# Side-chain choices in a nanobody against a Stigmatella lipocalin-like protein

The starting design was a 123-residue nanobody (VHH) that could not be placed reliably on its target, a lipocalin-like domain-containing protein from Stigmatella. All structures and binding effects described here were computed, not measured.

Target sequence: MMSMRSTLLSSSLAWVCCAALLATGCGDDESETPSSPPPSELKGDWKYGTASFTNFFGDQGEYIGSGGGTAVYFDFNEDGTFKQQVYFNIRNGYCVTQSWTEMTGTATFDATTFTTYVTKGRYKASDTCNSSFNFDRSMTEQERKTNSSAHLWTIGKNEINPDDPKTYLKIRKSPSQAWDYFLRP

Starting binder: EVQLVESGGGLVQPGGSLRLSCAASGFTFGFISMSWVRQAPGKGLEWVATIYQNTGSTDYVDSVKGRFTISRDNAKKSLYLQMNSLRAEDTAVYYCAATIYAGAGPLSGILYRGQGTLVTVSS

This is the structural model for those sequences.
């Protein structure tokens, strides 16, 4: 089962571009991934996890906190772009292992699902005791595809504790899984 | 605190089967790729299999393809390795690991691993 017809066969224009300017003018690797505006209730920043947002990141994405923890962030922009970050900081005796994964790209949304299409990604990891675990590099094309993903979502209250007044973004990979509960930072 | 606890190891004859389990806690399990890695007696770590967080796609070292199946249950925060048609060369301590997806080699992306469970394949 192959393709979506990649109906880049709005083809009357594609002919002119690809035939004439193949070398420099037609698209680059940031060519079209699907994109749509987020629902207004979903737009903006969301955080899940135990670590503080401000403890994870400086201006350049460097780790600046000292506590252990994990976190996942999403930021859904009006223009249909997104950012996702995944952070670990784990202490093992004197040693600290930490990692930071950042992904950006485009996203599409419907009433029950959003799908991310990663167009740029970065892996960063360090260990204070074993420098062979240190790296900072861009994702490959295959890694960007593997990290692109569909998520089930809804906005609502805490189903485990109904007295909790906060409104959460709830995300899971399938209907059989428990929700992960995200809050505005 | 992050914890990964392996179980299900033991002694088995060649051609036999074992199912390894890993209970995870203290992190965002559904957003993290998980791997099995192993260390044979006197050898270095060898990557065995990965299951990716976003797609549930899997990847295996060639020597176990067709014999081993990695799976995960995000609701139970558990990782599994079904090992069939076991061979003497599969003898190792098996570790559950939280990993970054890194196409150049999953051993370079291990964030945390458990204490391991011993699998011995011997006649």
């Amino acid at each position: 089962m192959m393709s979506m017809r990649s109906t880049l066969l709005s083809s009357s224009l594609a002919w002119v571009c690809c035939a004439a300017l193949l070398a420099t003018g037609c698209g680059d690797d940031e060519s079209e991934t699907p994109s749509s505006p987020p629902p207004s209730e979903l737009k903006g920043d969301w955080k899940y996890g135990t670590a503080s947002f401000t403890n994870f990141f400086g201006d350049q994405g460097e780790y600046i906190g000292s506590g252990g923890g994990t976190a996942v962030y999403f930021d859904f922009n009006e223009d249909g772009t997104f950012k996702q970050q995944v952070y670990f900081n784990i202490r093992n005796g004197y040693c600290v292992t930490q990692s930071w994964t950042e992904m950006t790209g485009t996203a599409t949304f419907d009433a029950t699902t959003f799908t991310t299409y990663v167009t740029k990604g970065r892996y960063k990891a360090s260990d204070t005791c074993n420098s062979s675990f240190n790296f900072d590099r861009s994702m490959t094309e295959q890694e960007r595809k593997t990290n692109s993903s569909a998520h089930l979502w809804t906005i609502g209250k805490n189903e485990i504790n109904p007295d909790d007044p906060k409104t959460y973004l709830k995300i899971r990979k399938s209907p059989s899984q428990a929700w992960d509960y995200f809050l505005r930072p | 605190e992050v914890q990964l606890v392996e179980s299900g190891g033991g002694l088995v004859q060649p051609g036999g089967s074992l199912r390894l389990s890993c209970a995870a806690s203290g992190f965002t399990f559904g957003f993290i790729s998980m791997s099995w890695v192993r260390q044979a007696p006197g050898k270095g770590l060898e990557w065995v299999a990965t299951i990716y967080q976003n797609t549930g796609s899997t990847d295996y070292v060639d020597s176990v393809k067709g014999r081993f199946t990695i799976s995960r249950d995000n609701a139970k925060k558990s990782l599994y390795l079904q090992m069939n048609s076991l061979r003497a060369e599969d003898t190792a301590v098996y570790y559950c690991a939280a990993t970054i997806y890194a196409g150049a080699g999953p051993l370079s992306g291990i964030l945390y691993r458990g204490q391991g469970t011993l699998v011995t394949v011997s006649s």

Residues were numbered sequentially along each chain, without an antibody numbering scheme. Each trial was made on the template, the best design up to that point, and compared with it.

## The three binding loops

Trial 1 combined F31S + Y101F + G103D across CDR1 and CDR3. Should these edits be adopted, the prediction ran, the target would be held more weakly. They removed an aromatic ring, removed a hydroxyl and introduced a negative charge, and their effects could not be separated.

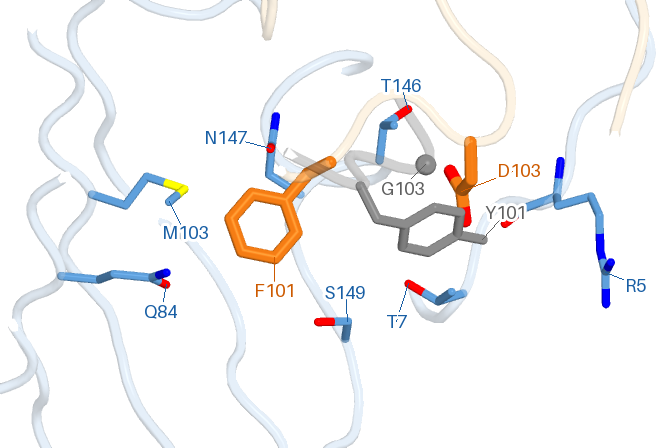
Y101F + G103D near target Gln84, Met103 and Asn147, with the old binder laid onto the new pose, old side chains gray, new ones orange and target residues blue. Here and below, any dashes link polar atoms that lie close in one sampled model; the text goes by what most predictions agree on, which may be fewer bonds.

With I32V in trial 2, the modelled complex seemed more loosely bound. This CDR1 side chain kept its branching but lost one carbon. Neither version had a dependable pose, so no contact explained the loss.

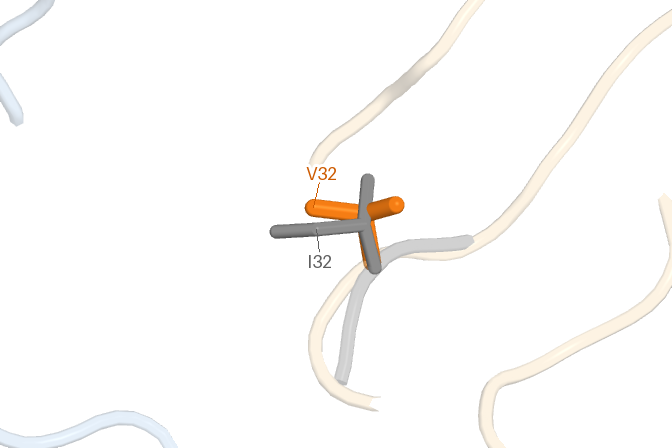
I32V, with the old binder laid onto the new pose and no target residue close enough to draw.

When F31L was put into the binder in trial 3, predicted affinity fell. Leucine preserved hydrophobic character, which suggested that the size or flat ring of phenylalanine mattered here, although there were no reliable contacts to confirm it.

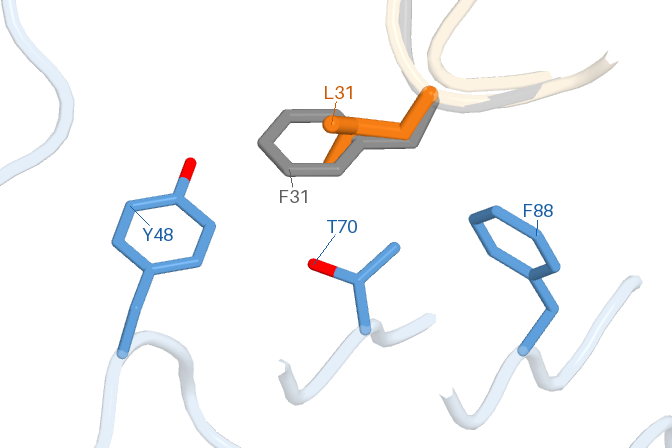
F31L near target Tyr48, Thr70 and Phe88, with the old binder laid onto the new pose.

Owing to I100Y + Y101K + S108Y in trial 4, the complex was predicted to weaken. CDR3 gained two bulky rings and traded another for a positive charge. Its placement remained uncertain, and no single edit could be blamed.

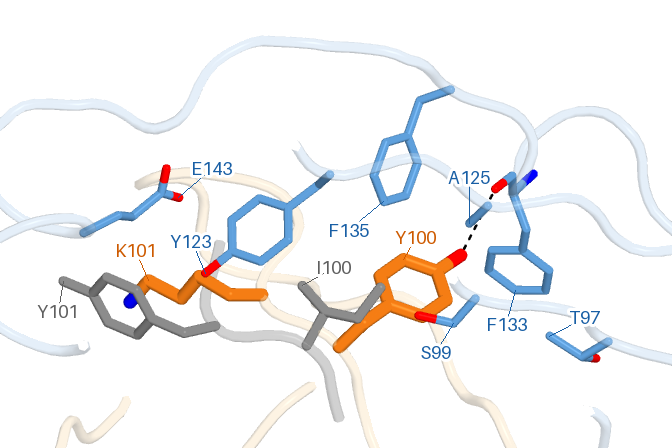
I100Y + Y101K near target Tyr123, Phe133, Phe135 and Glu143.

Trial 5 tested Y112W, whose adoption was expected to leave the target more weakly held. The larger indole may have fitted less well at the end of CDR3, but no trustworthy pose supported that inference.

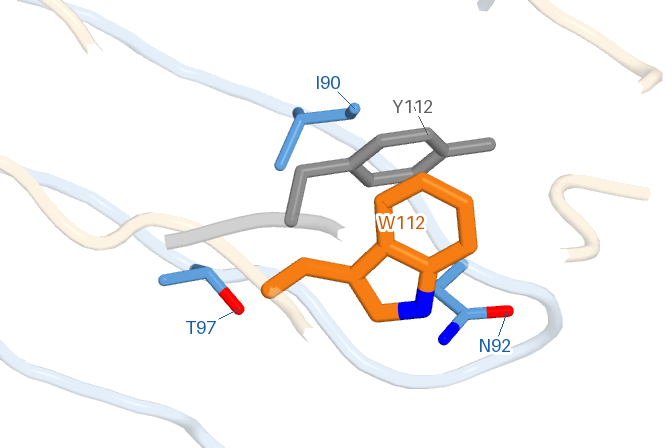
Y112W near target Ile90, Asn92 and Thr97.

With I32M in trial 6, the computed complex appeared looser, and the binder still lacked a settled position. Both the shorter valine and the longer, flexible methionine had now fallen behind isoleucine, suggesting a preference for its particular shape.

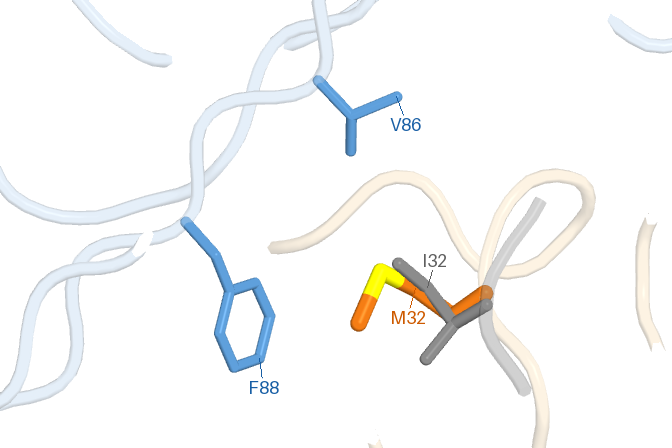
I32M near target Val86 and Phe88.

When N54K entered CDR2 in trial 7, predicted affinity dropped. A short, neutral amide that could donate and accept hydrogen bonds became a long, charged side chain that could only donate. Neither residue could be assigned a target partner.

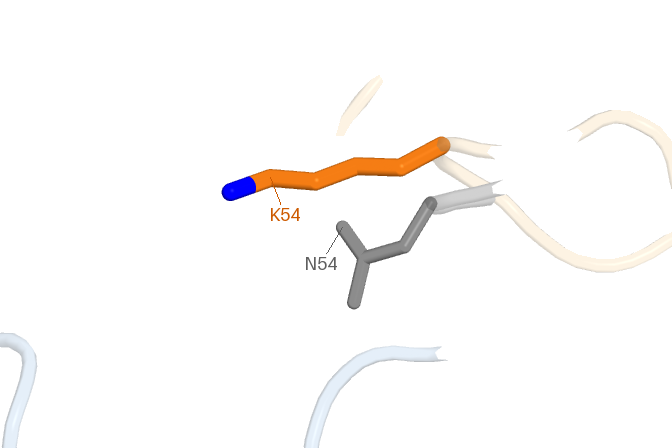
N54K, with the old binder laid onto the new pose and no target residue within drawing range.

Owing to L111W in trial 8, the modelled complex weakened. Tryptophan offered CDR3 more hydrophobic surface but demanded more room. Poor fit was a possible cause, though the geometry was too uncertain to tell.

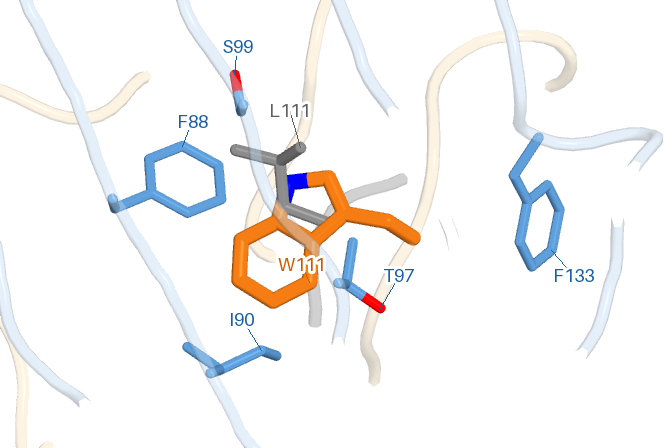
L111W near target Phe88, Ile90 and Phe133.

## CDR3 and its neighbouring loops

Trial 9 introduced G109V. Were it adopted, the target was predicted to be held less tightly. Glycine permits backbone angles that branched residues disfavor, so valine may have restricted CDR3; no dependable contacts were available to check this.

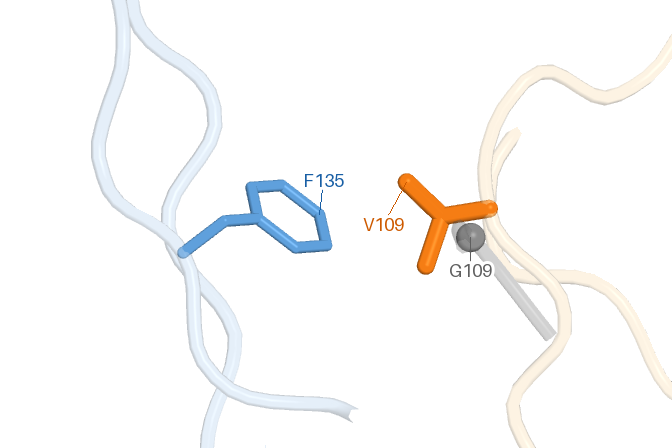
G109V near target Phe135.

With I32F + N54G + T55S in trial 10, the predicted complex seemed more loosely bound. CDR1 gained a ring while CDR2 lost an amide side chain and a methyl group. The pose stayed unresolved, as did each edit's share of the loss.

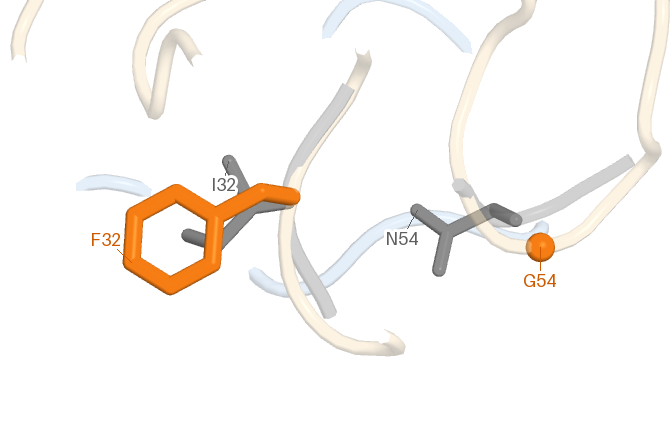
I32F + N54G, with the old binder laid onto the new pose and no target residue near enough to show.

When G109I was put into CDR3 in trial 11, computed affinity fell, again without a reliable pose. Isoleucine branches close to the backbone, as valine does, so both results were consistent with a need for glycine's small size or flexibility. The starting design remained the template.

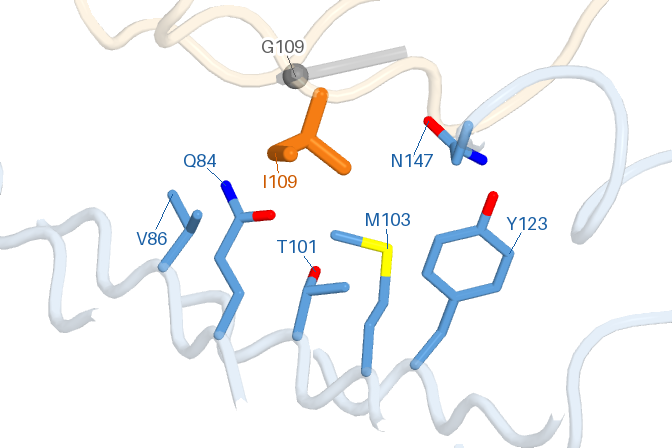
G109I near target Val86, Met103 and Tyr123, with the old binder laid onto the new pose.

Owing to Y101F in trial 12, the complex was predicted to strengthen greatly, and this variant became the template. The binder now took a well-defined position, with its Phe101 against target Tyr123, Phe135 and Arg137.

The edit removed only a hydroxyl. Two aromatic rings and the aliphatic stem of an arginine can form a largely nonpolar site, where burying an unpaired hydroxyl would plausibly be costly. The same edit had been present in trial 1, so F31S, G103D or both had apparently overridden its benefit. A losing combination could thus conceal a useful edit.

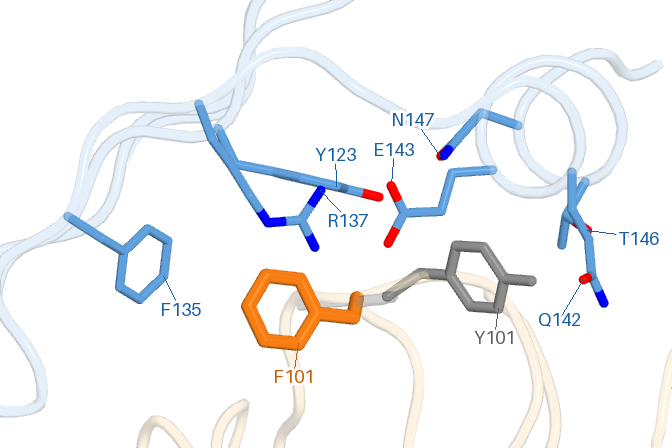
Y101F near target Tyr123, Phe135, Arg137 and Glu143.

Trial 13 tested I100N. Should it be adopted, the target was expected to be held far more weakly. In the template, binder Ile100 rested against target Ser99 and Phe135; with asparagine, the defined pose disappeared. A polar amide was probably a poor substitute for hydrocarbon beside the target's phenyl ring, and isoleucine was retained.

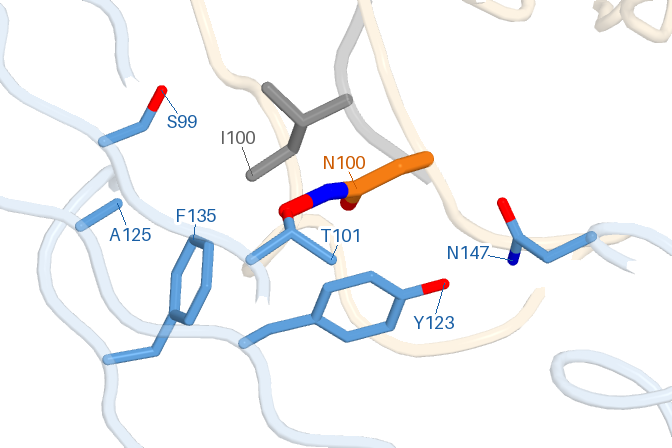
I100N near target Ser99, Tyr123 and Phe135.

## The target's strands and adjoining helix

With T28P + T55S + S108E in trial 14, the modelled complex seemed more tightly bound, and all three edits passed into the template. In CDR1, Thr28 had lain against target Tyr48, Thr70, Ala71 and Val72, its backbone hydrogen-bonded to Thr70. Pro28 kept most of this packing but lost the Ala71 contact and the hydrogen bond. Binder Phe31 also lost contact with target Tyr48.

Binder position 55 made no lasting contact before or after, while Glu108 grazed target Phe133 and Phe135 where Ser108 had grazed only Phe133. These contacts did not account for the gain. Proline may have stiffened CDR1 in a useful shape, but none of the three edits was tested alone.

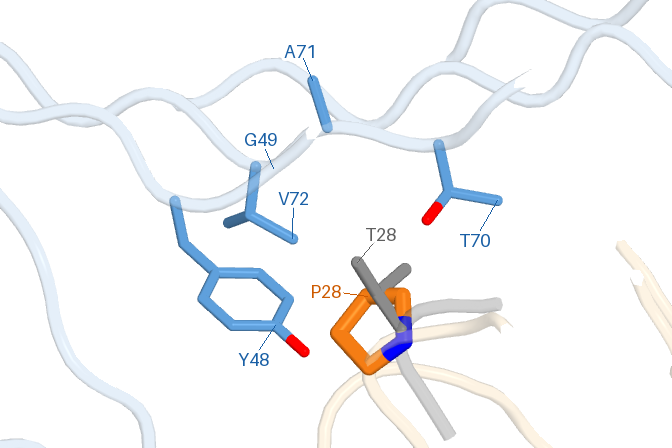
T28P near target Tyr48, Thr70, Ala71 and Val72.

When I100E was put into the binder in trial 15, predicted affinity fell sharply. Ile100 of the template sat against target Tyr123 and Phe135, whereas the glutamate variant could not be placed with confidence and was set aside. Stripping water from a carboxylate is costly, and together with the asparagine result this pointed to a site that needed a nonpolar side chain.

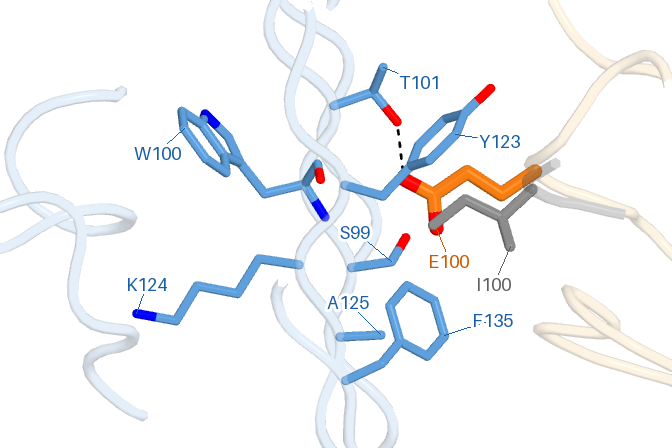
I100E near target Ser99, Tyr123 and Phe135.

Owing to I100F + I110K + L111T in trial 16, the computed complex weakened greatly, and the template was kept. The binder shifted on the target. In place of isoleucine's contacts with target Tyr123 and Phe135, Phe100 met target Ile90 and hydrogen-bonded through its backbone to Ser99. Binder Lys110 pressed against target Phe133, which Ile110 had only brushed, but Thr111 retained none of leucine's packing with target Phe88, Ile90 and Phe133.

The shift reached CDR1, where Phe27 left target Phe88 and Pro28 exchanged target Tyr48 and Val72 for Phe88. New contacts from binder Phe31 to target Tyr48 and from binder Phe101 to target Ser99 evidently did not compensate. An oversized ring at position 100 or the loss of hydrophobic surface at 111 could have been responsible, but the combined edits left this open.

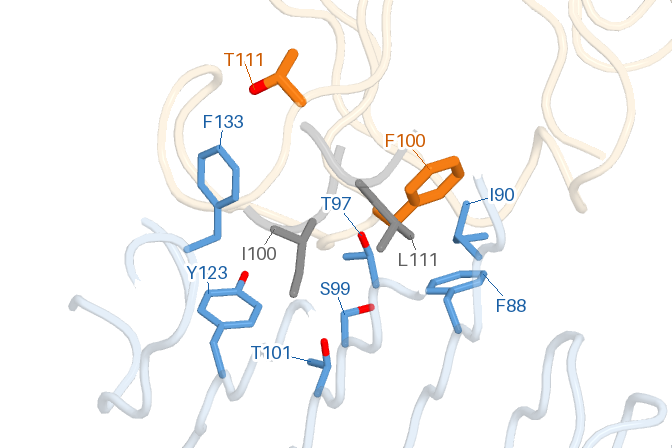
I100F + L111T near target Phe88, Ile90, Ser99 and Phe133.

Trial 17 introduced Q53G in CDR2. Were it adopted, the target was predicted to be held more tightly, and the variant became the template. Binder Gln53 had hydrogen-bonded to target Asn147, whereas Gly53 merely brushed target Lys173.

The new contacts arose elsewhere. Binder Asn54 gave up a hydrogen bond to the backbone of target Thr146 and formed others to Gln84 and the backbone of Asn147, while binder Phe31 regained target Tyr48. Glycine probably supplied the room or backbone freedom for its neighbour to settle more favorably, at the price of the glutamine's own bond.

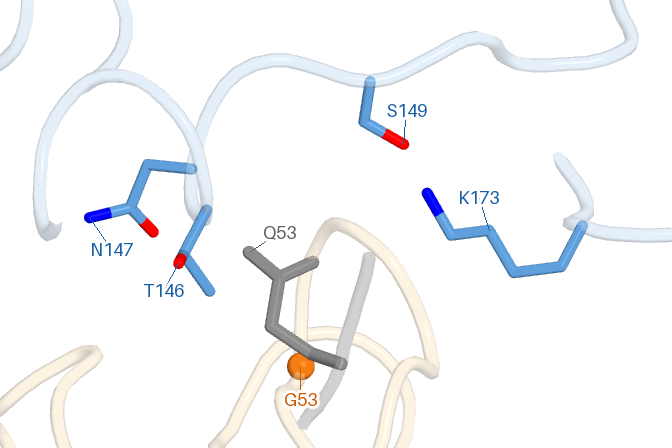
Q53G near target Thr146, Asn147, Ser149 and Lys173.

## The interface as a whole

The best design carried T28P + Q53G + T55S + Y101F + S108E. It had a confidently modelled interface and was predicted to bind far better than the start.

Final binder: EVQLVESGGGLVQPGGSLRLSCAASGFPFGFISMSWVRQAPGKGLEWVATIYGNSGSTDYVDSVKGRFTISRDNAKKSLYLQMNSLRAEDTAVYYCAATIFAGAGPLEGILYRGQGTLVTVSS

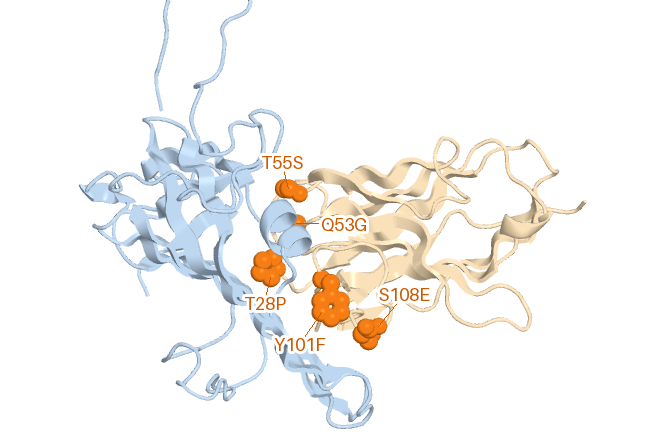
The whole final complex, with the target pale blue, the binder pale orange and side chains that differ from the start as orange spheres.

In CDR3, the predictions favored nonpolar side chains against the target's aromatic residues. The clearest preferences were phenylalanine at 101, against target Tyr123, Phe135 and Arg137, and isoleucine at 100, against Phe135. Binder Ala102 hydrogen-bonded through its backbone to target Tyr123 and touched the helix at Glu143 and Thr146. Binder Leu111 covered target Phe88 and Phe133, and binder Tyr112 met target Ile90 and Asn92.

The target's strands likewise suited a hydrophobic CDR1. Binder Phe27 and Ile32 shared target Phe88, binder Pro28 lay across target Tyr48 and Thr70 to Val72, and binder Phe31 reached target Tyr48, Val72, Phe74, Ile171, Asp180 and Phe182. CDR2 was the more polar part, where the predictions favored glycine at 53 beside a hydrogen-bonding asparagine at 54, with Ser55 bonded to the backbone of target Thr146.

The predictions argued most strongly against a polar or acidic residue at binder position 100 and a ring hydroxyl at 101. More tentatively, since those comparisons lacked a reliable pose, they disfavored leucine at 31, valine or methionine at 32, lysine at 54, branched residues at 109, and tryptophan at 111 or 112.